The target was the bacterial iron-sulfur cluster insertion protein ErpA.

Target sequence: MQLPPIVTPRAYERLSEIGAAEDGKALRVAVEGGGCSGFQYEIKLDEPAGDDLVLEESGEKVVVDPVSLPFLAGATIDFSDELIGARFTIDNPNASSSCGCGTSFSM

Starting antibody Fv, numbered sequentially along each chain (H: heavy, L: light, with target residues unprefixed): VH: QVQLVQSGSELKKPGASVKVSCKASEYNFTDHFMNWVKQAPGQGFEWMGWIYPKVGKPTYAQGFTGRFVFSLDTSVSTAYLQISSLKAEDTATYYCANLNNDGIGYWGQGTTVTVSS VL: DVVMTQTPPSLPVNPGEPASISCRSSQSPLDSYIIVENHWYLQKPGQSPQLLIYKASNRASGVPDRFSGSGSGTDFTLKISWVEAEDVGVYFCSQRLGRLRTFGGGTKLEIK

In silico complex, binder last:
Amino acid sequence: MQLPPIVTPRAYERLSEIGAAEDGKALRVAVEGGGCSGFQYEIKLDEPAGDDLVLEESGEKVVVDPVSLPFLAGATIDFSDELIGARFTIDNPNASSSCGCGTSFSM
Amino acid sequence: QVQLVQSGSELKKPGASVKVSCKASEYNFTDHFMNWVKQAPGQGFEWMGWIYPKVGKPTYAQGFTGRFVFSLDTSVSTAYLQISSLKAEDTATYYCANLNNDGIGYWGQGTTVTVSS
Amino acid sequence: DVVMTQTPPSLPVNPGEPASISCRSSQSPLDSYIIVENHWYLQKPGQSPQLLIYKASNRASGVPDRFSGSGSGTDFTLKISWVEAEDVGVYFCSQRLGRLRTFGGGTKLEIK
């Protein structure tokens, strides 16, 4: 059994601020092979696909493809307002280590 | 062809309320955000915010979070702007608009609200 | 807050002459996810606005090719290669910054 990712209220509010839903876009969170720790996140605006897991609040969407979903079970997708770099972040309980940048991880 | 047809112009006294309608035709009403834009006499445009018909949740621009209410009736593809406690500064032409500008920029004909004692 | 500075505020032009209108926004976006789009509208006397140019340089359907747009980011320009009597009205620039919309103050184009 897989737990879906959790999307924070701040992440959904940021998608609203970006204007994602107005253009029919969602935040796509995917896991690809590679990166400094063996896996890397891909985070981009994209149109939902028919087989995506769709997480939705107030018309804003986060989507995860079926291949990526097991790697993100129980992960928290948030948005950081830090002064140096505002960005979407992933806190992934399935990760055993991560790169200093936070975009790569190992299981 | 997409059309946004607004209700007729209104003359109101301070403290009254007004409800402007905007009926959409020839597109999927629930797929597009409905924007409201204010144009005071002899002035430029102020974006007031939008409502997303699929969700029914409005977003208001700063300065329009109090007396202004966006609403919908999806069964007749109609959006509404309600202004309560009217003030002289609310005298303006109000437009509904689809501002998703991928080559498409539809505006209603405008509804002039005049607030005078 | 984004401030759109549009110049000139008034533009008297002889028929057949070129015209140029510029806009500058006060901010660039701080992250790569925010959608930024620059547009131009014309409001002819007694009418609602109509889209002329979208995404800085694309003419809307039915807009004559004597209208062109250029620029990106904070600075963008509308040009009319020759002005005709039917071009009279108020021109507005607009910027979309994510969900937010800001309009320039307008340029009243008049025939001398």

All structures and effects on binding described here were computed, and none has been tested experimentally.

The first trial, L:Y33W/L:E37Q, increased predicted affinity. In CDR-L1, L:Tyr33 had rested against Ile18, Ile43 and Phe88. The larger tryptophan kept these partners and also reached Leu27, Lys44 and Leu45, covering more of a mostly hydrophobic patch. Glutamine at L:37 removed a negative charge beside Asp23, and L:Ile34 gained contact with Ile18. Either better burial or less repulsion could have helped. This variant became the parent sequence.

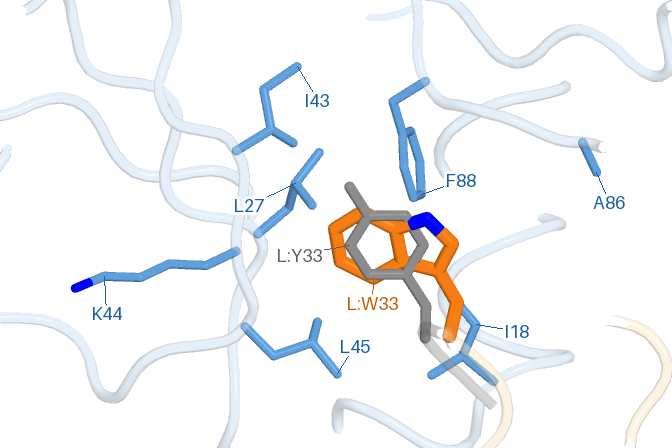
L:Y33W near Ile18, Leu27, Ile43, Lys44, Leu45 and Phe88, with the old side chain gray, the new one orange and target residues blue. Each close-up shows one of several predicted models, with close polar atoms joined by dashes; only those that persist from model to model count as bonds in the text.

With H:F33Y/L:D31F/L:G98S, predicted affinity fell sharply. H:Phe33 in CDR-H1 had touched Glu22, L:Asp31 had formed a salt bridge with Arg14, and L:Gly98 in CDR-L3 had lain near Glu17, Ile18, Gly19 and Glu22. The variant could not be placed reliably on the target, so its contacts were unknown, although phenylalanine could not have preserved the salt bridge.

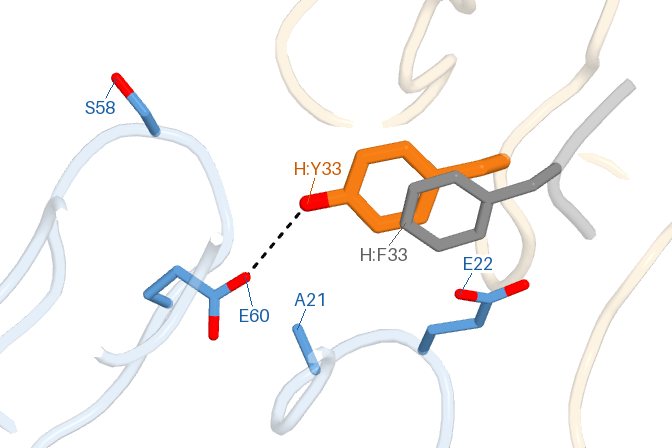
H:F33Y with Ala21, Glu22, Ser58 and Glu60.

L:D31W/L:Q37N/L:R99H also produced a large predicted loss, again without a dependable model of the complex. It removed the partner of Arg14, shortened the amide near Asp23 and replaced L:Arg99, which had paired with Glu13 and hydrogen-bonded to Ser16. Giving up charged partners for the same target helix was a plausible cause.

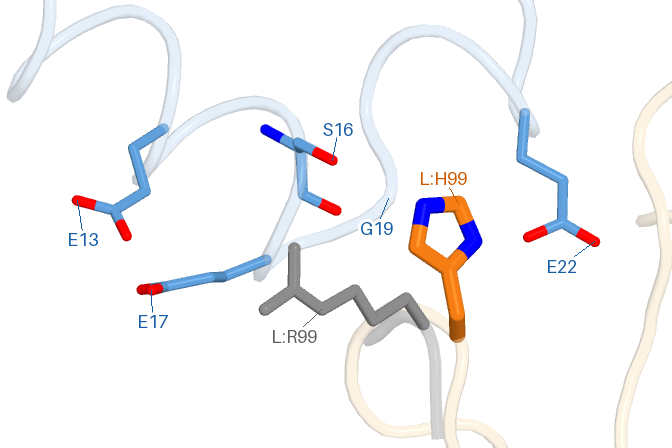
L:R99H with Glu13, Ser16 and Glu17.

H:F33N/L:D31S/L:I34V was predicted to bind far worse. Smaller side chains replaced the ring against Glu22, the acid opposite Arg14 and the isoleucine against Ile18, and the binding geometry became uncertain. Large and small replacements for L:Asp31 had now both accompanied steep losses, suggesting that its charge mattered, though other edits were always present.

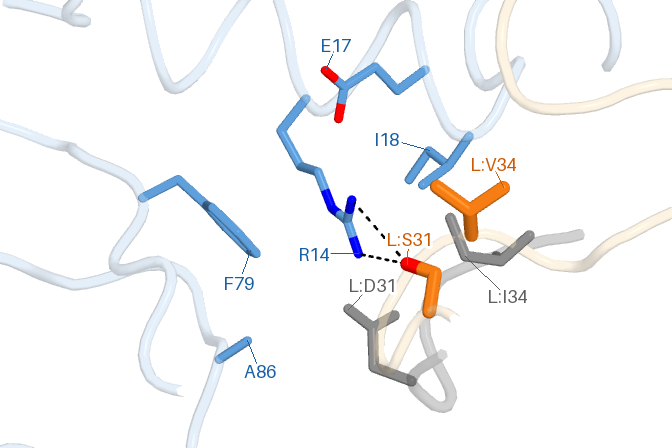
L:I34V/L:D31S with Arg14, Glu17 and Ile18.

Predicted affinity decreased greatly with H:W50S/L:Q37R/L:G98S. Serine at H:50 lost the tryptophan's light contact with Glu22, and arginine at L:37 only grazed Asp23 despite their opposite charges. L:Ser98 hydrogen-bonded to the Glu17 backbone and H:Asn101 to Asp23, but L:Ile34 and L:Ile35 both lost their hold on Ile18, including the backbone hydrogen bond from L:Ile35. The new polar contacts apparently could not make up for loosening CDR-L1.

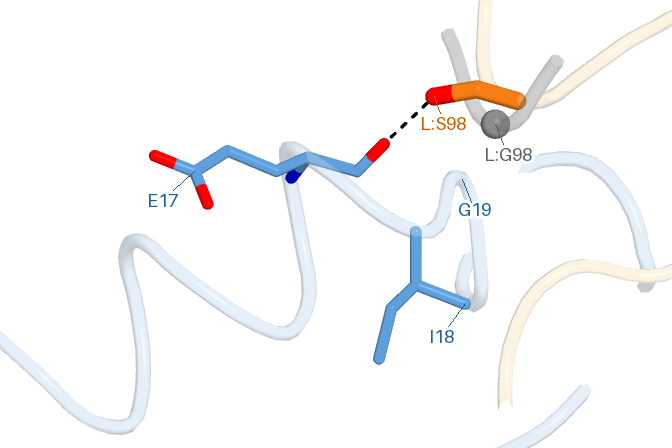
L:G98S with Glu17, Ile18 and Gly19.

H:P58L gave a predicted gain. Neither proline nor leucine at this CDR-H2 position made lasting contact with the target, but the adjacent H:Lys57 acquired a hydrogen bond to Ser16. Removing proline's backbone constraint may have let the loop settle differently, an indirect effect. The edit was carried into the parent sequence.

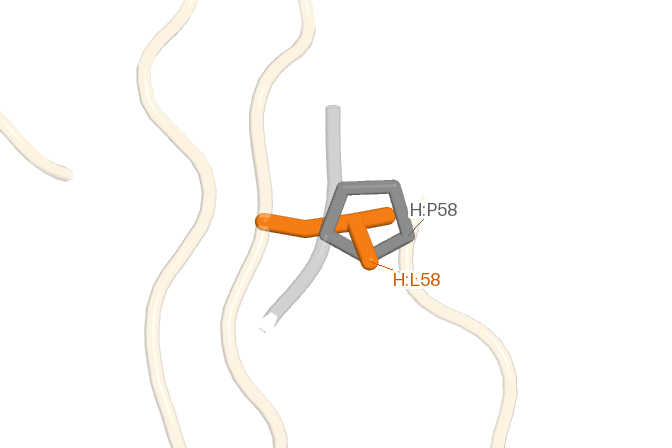
H:P58L, with no target residue close enough to be drawn.

H:N101R left predicted affinity essentially unchanged. The CDR-H3 asparagine had brushed Asp23, and arginine merely skirted Glu22, Asp23 and Gly24 without pairing with either acid. A salt bridge appeared elsewhere, between H:Lys54 and Glu56, for no net benefit. The edit was not kept.

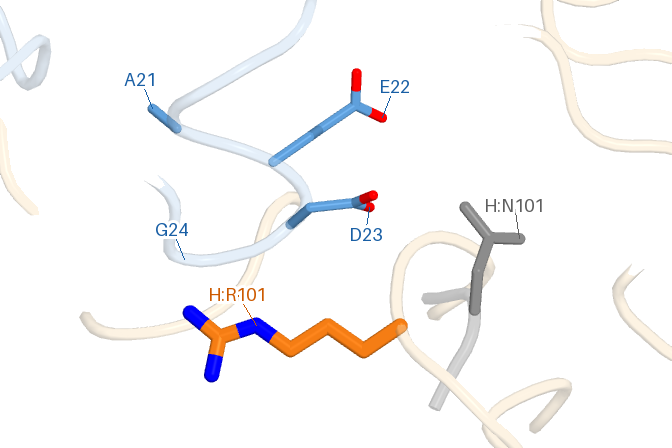
H:N101R with Glu22, Asp23 and Gly24.

L:I35L lowered predicted affinity. Leucine retained the backbone hydrogen bond to Ile18 and the contacts with Ile18 and Leu45, and it also touched Asp23, so the contacts did not explain the loss. Isoleucine's branching close to the backbone may have suited the site or the loop's shape better, and it stayed.

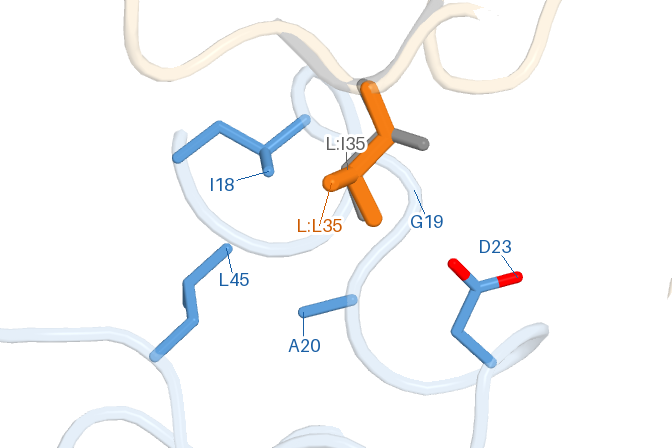
L:I35L with Ile18, Asp23 and Leu45.

H:Y52I/L:G98S brought a large predicted loss. H:Tyr52 in CDR-H2 had only skimmed Gly59, and the variant yielded no trustworthy complex. Serine at L:98 had now appeared repeatedly in much weaker predictions. Glycine might have allowed a close approach to the target backbone, or a turn that serine disfavored, but its role was not isolated.

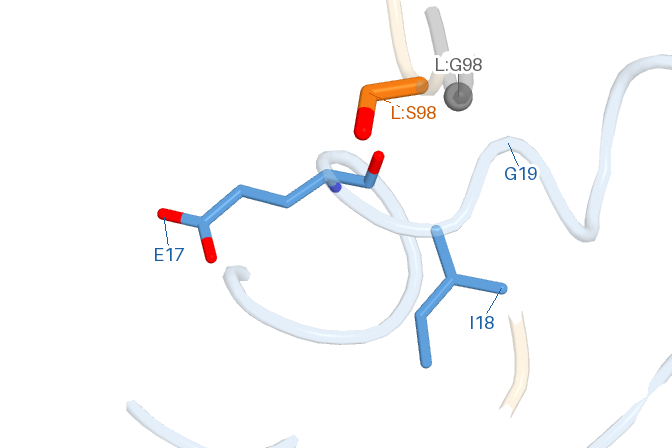
L:G98S near Glu17, Ile18 and Gly19, with the variant laid onto the parent's pose.

Predicted affinity rose with L:W33M/L:Q37H/L:A56G. Methionine kept the contacts with Lys44, Leu45 and Phe88 while giving up Ile18, Leu27 and Ile43. Histidine preserved a hydrogen bond to Asp23 that L:Gln37 had by then formed, and L:56 in CDR-L2 had no lasting target contact either way. Elsewhere, H:Trp50 hydrogen-bonded to Glu22, H:Lys57 paired with Glu13 and L:Ile35 met Asp23, while L:Ile34 eased away from Ile18. A flexible methionine may have let the whole Fv seat better, but no edit could be credited individually. All three entered the parent sequence.

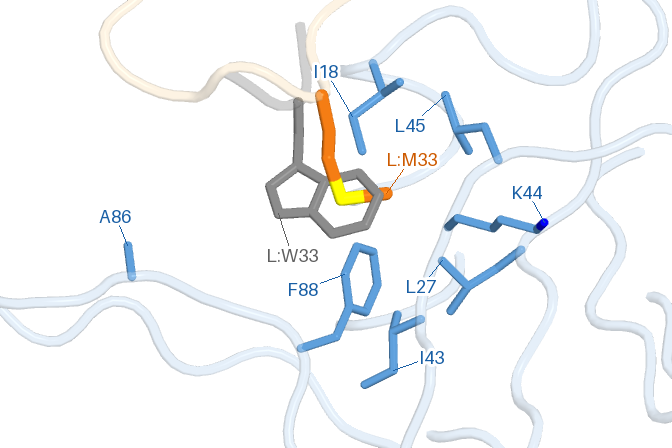
L:W33M with Ile18, Leu27, Ile43, Lys44, Leu45 and Phe88.

H:Y52L/L:R96K/L:G98R was predicted to bind much worse. L:Arg96 in CDR-L3 had hydrogen-bonded to the Gly19 backbone, lain against Glu22 and formed a salt bridge with Asp23. Lysine kept the charge but lacked the broad guanidinium group suited to serving several partners, while arginine at L:98 added bulk close to the target. The ring near Gly59 was also gone. With no reliable placement of the variant, these remained only possible causes.

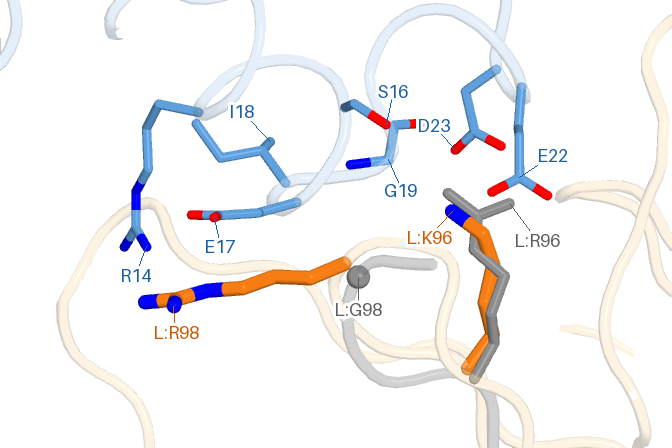
L:R96K/L:G98R near Glu17, Gly19, Glu22 and Asp23, with the variant laid onto the parent's pose.

H:F33H made no appreciable difference to predicted affinity. Histidine stayed against Glu22 but lost phenylalanine's contact with Ala21, while L:Arg99 settled against Ser16. A smaller, more polar ring seemed sufficient here, though the parent sequence kept phenylalanine.

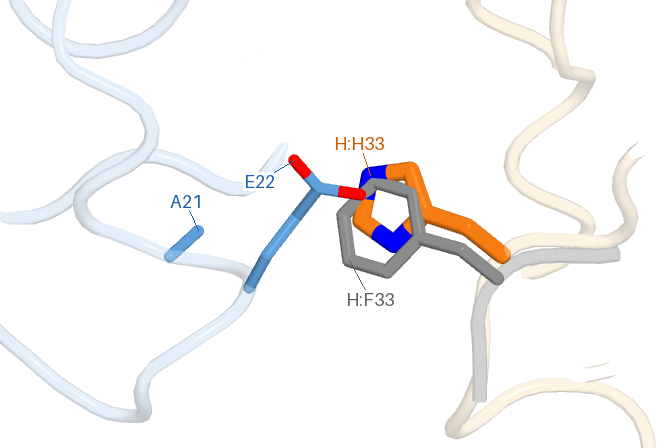
H:F33H with Ala21 and Glu22.

L:R96Q/L:R99H decreased predicted affinity. L:Gln96 lost the bonds to Gly19 and Asp23. L:His99 still touched Ser16 and Glu17 and kept the backbone hydrogen bond to Glu17, but lost the Glu13 salt bridge and the Ser16 hydrogen bond. The heavy chain also lost its links from H:Phe33 to Ala21, H:Trp50 to Glu22 and H:Lys57 to Glu13. Shorter, largely neutral side chains appeared to suit this acidic surface less well, and both arginines were retained.

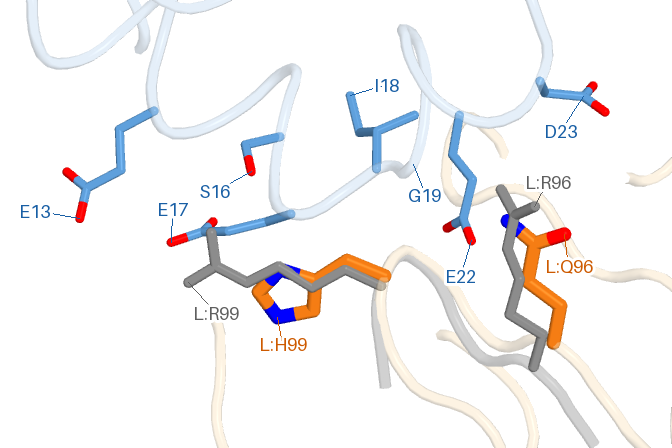
L:R96Q/L:R99H with Glu13, Ser16, Glu17, Gly19, Glu22 and Asp23.

Predicted affinity held steady with H:K57H. Lysine's salt bridge to Glu13 gave way to a histidine contact with Ser58. The bridge therefore seemed dispensable, perhaps because L:Arg99 also paired with Glu13. The parent sequence was left as it was.

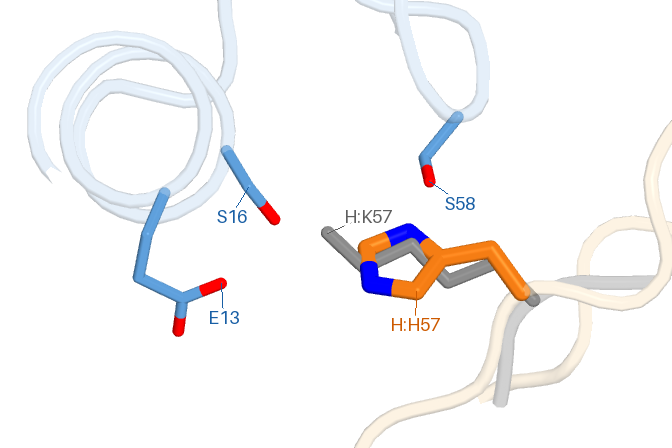
H:K57H with Glu13, Ser16 and Ser58.

L:I34L/L:I35Y caused a steep fall in predicted affinity. L:Leu34 met Ile18 more fully than the isoleucine had, but L:Tyr35 lost both the side-chain contact and the backbone hydrogen bond with Ile18, lying instead against Asp23, Lys25 and Leu45. H:Trp50 also lost its bond to Glu22. The bulky ring probably displaced this part of CDR-L1, consistent with the position's earlier sensitivity to leucine.

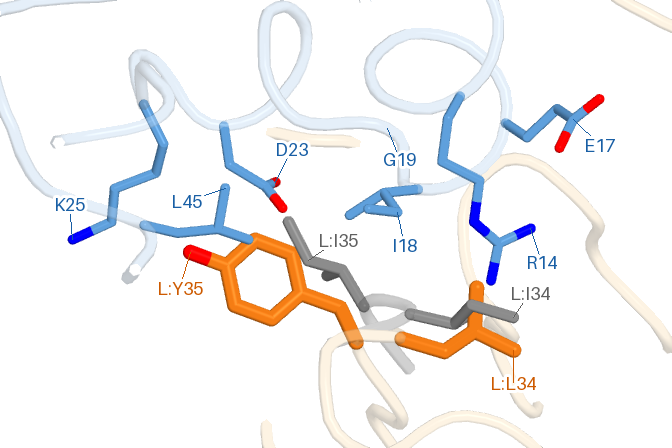
L:I34L/L:I35Y with Ile18, Asp23, Lys25 and Leu45.

H:F33Y alone was predicted to bind about as well as the parent sequence and was not adopted. Like histidine, tyrosine kept Glu22 and lost Ala21, while L:Arg99 gained contact with Ser16. The H:Trp50 hydrogen bond to Glu22 disappeared at no evident cost. This tolerance suggested that the earlier loss with H:F33Y/L:D31F/L:G98S came mainly from the light-chain edits.

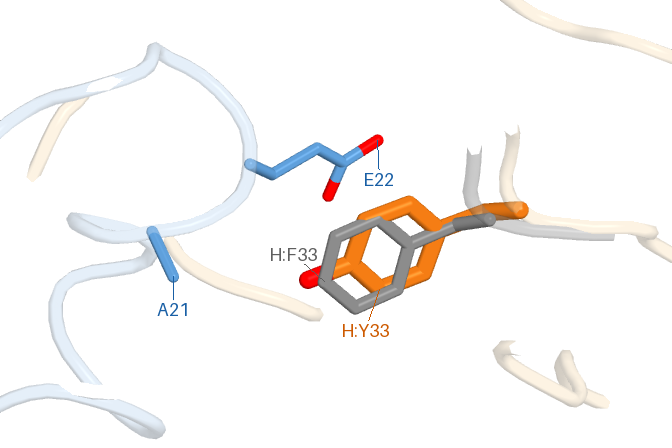
H:F33Y with Ala21 and Glu22.

The best design carried H:P58L/L:Y33M/L:E37H/L:A56G relative to the start. It was predicted to bind far better than the starting antibody, with a confidently modeled interface.

Final sequence: VH: QVQLVQSGSELKKPGASVKVSCKASEYNFTDHFMNWVKQAPGQGFEWMGWIYPKVGKLTYAQGFTGRFVFSLDTSVSTAYLQISSLKAEDTATYYCANLNNDGIGYWGQGTTVTVSS VL: DVVMTQTPPSLPVNPGEPASISCRSSQSPLDSMIIVHNHWYLQKPGQSPQLLIYKGSNRASGVPDRFSGSGSGTDFTLKISWVEAEDVGVYFCSQRLGRLRTFGGGTKLEIK

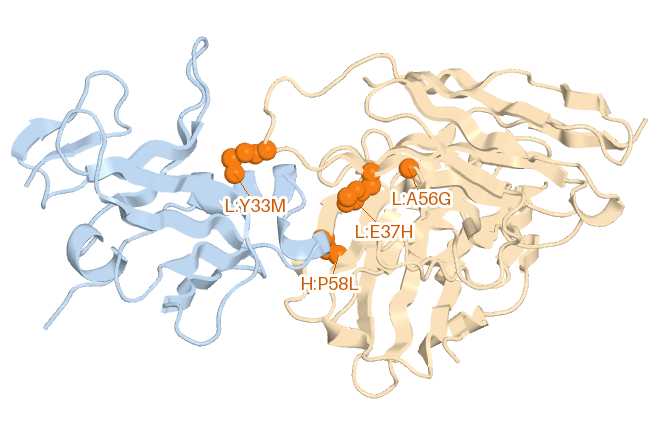
The whole final complex, with the target pale blue, the binder pale orange and side chains that differ from the start as orange spheres.

Overall, the predictions favored a binder that gripped the largely helical stretch from Glu13 to Asp23 with its light chain. This acidic surface suited arginines: L:Arg96 for Gly19 and Asp23, L:Arg99 for Glu13 and Ser16, and the unedited L:Arg101 for Glu22. L:Asp31 supplied the opposite charge for Arg14. At L:37, a hydrogen-bonding histidine or glutamine beside Asp23 featured in the improved designs. The nonpolar contacts called for isoleucine at L:35, against Ile18 and Leu45 with its backbone bonded to Ile18, and a hydrophobic side chain such as methionine at L:33, against Lys44, Leu45 and Phe88. The heavy chain was more forgiving in single edits: several rings served at H:33, H:57 did not need its charge, and leucine was preferred to proline at H:58.

The predictions argued against reshaping or enlarging L:Ile35, replacing the CDR-L3 arginines, removing L:Asp31, adding a side chain at L:Gly98 or restoring an acid beside Asp23. Losing the rings at H:50 or H:52 also accompanied large predicted losses. Of these cautions, only the one against leucine at L:35 rested on an isolated edit, and the others were inferred from combinations.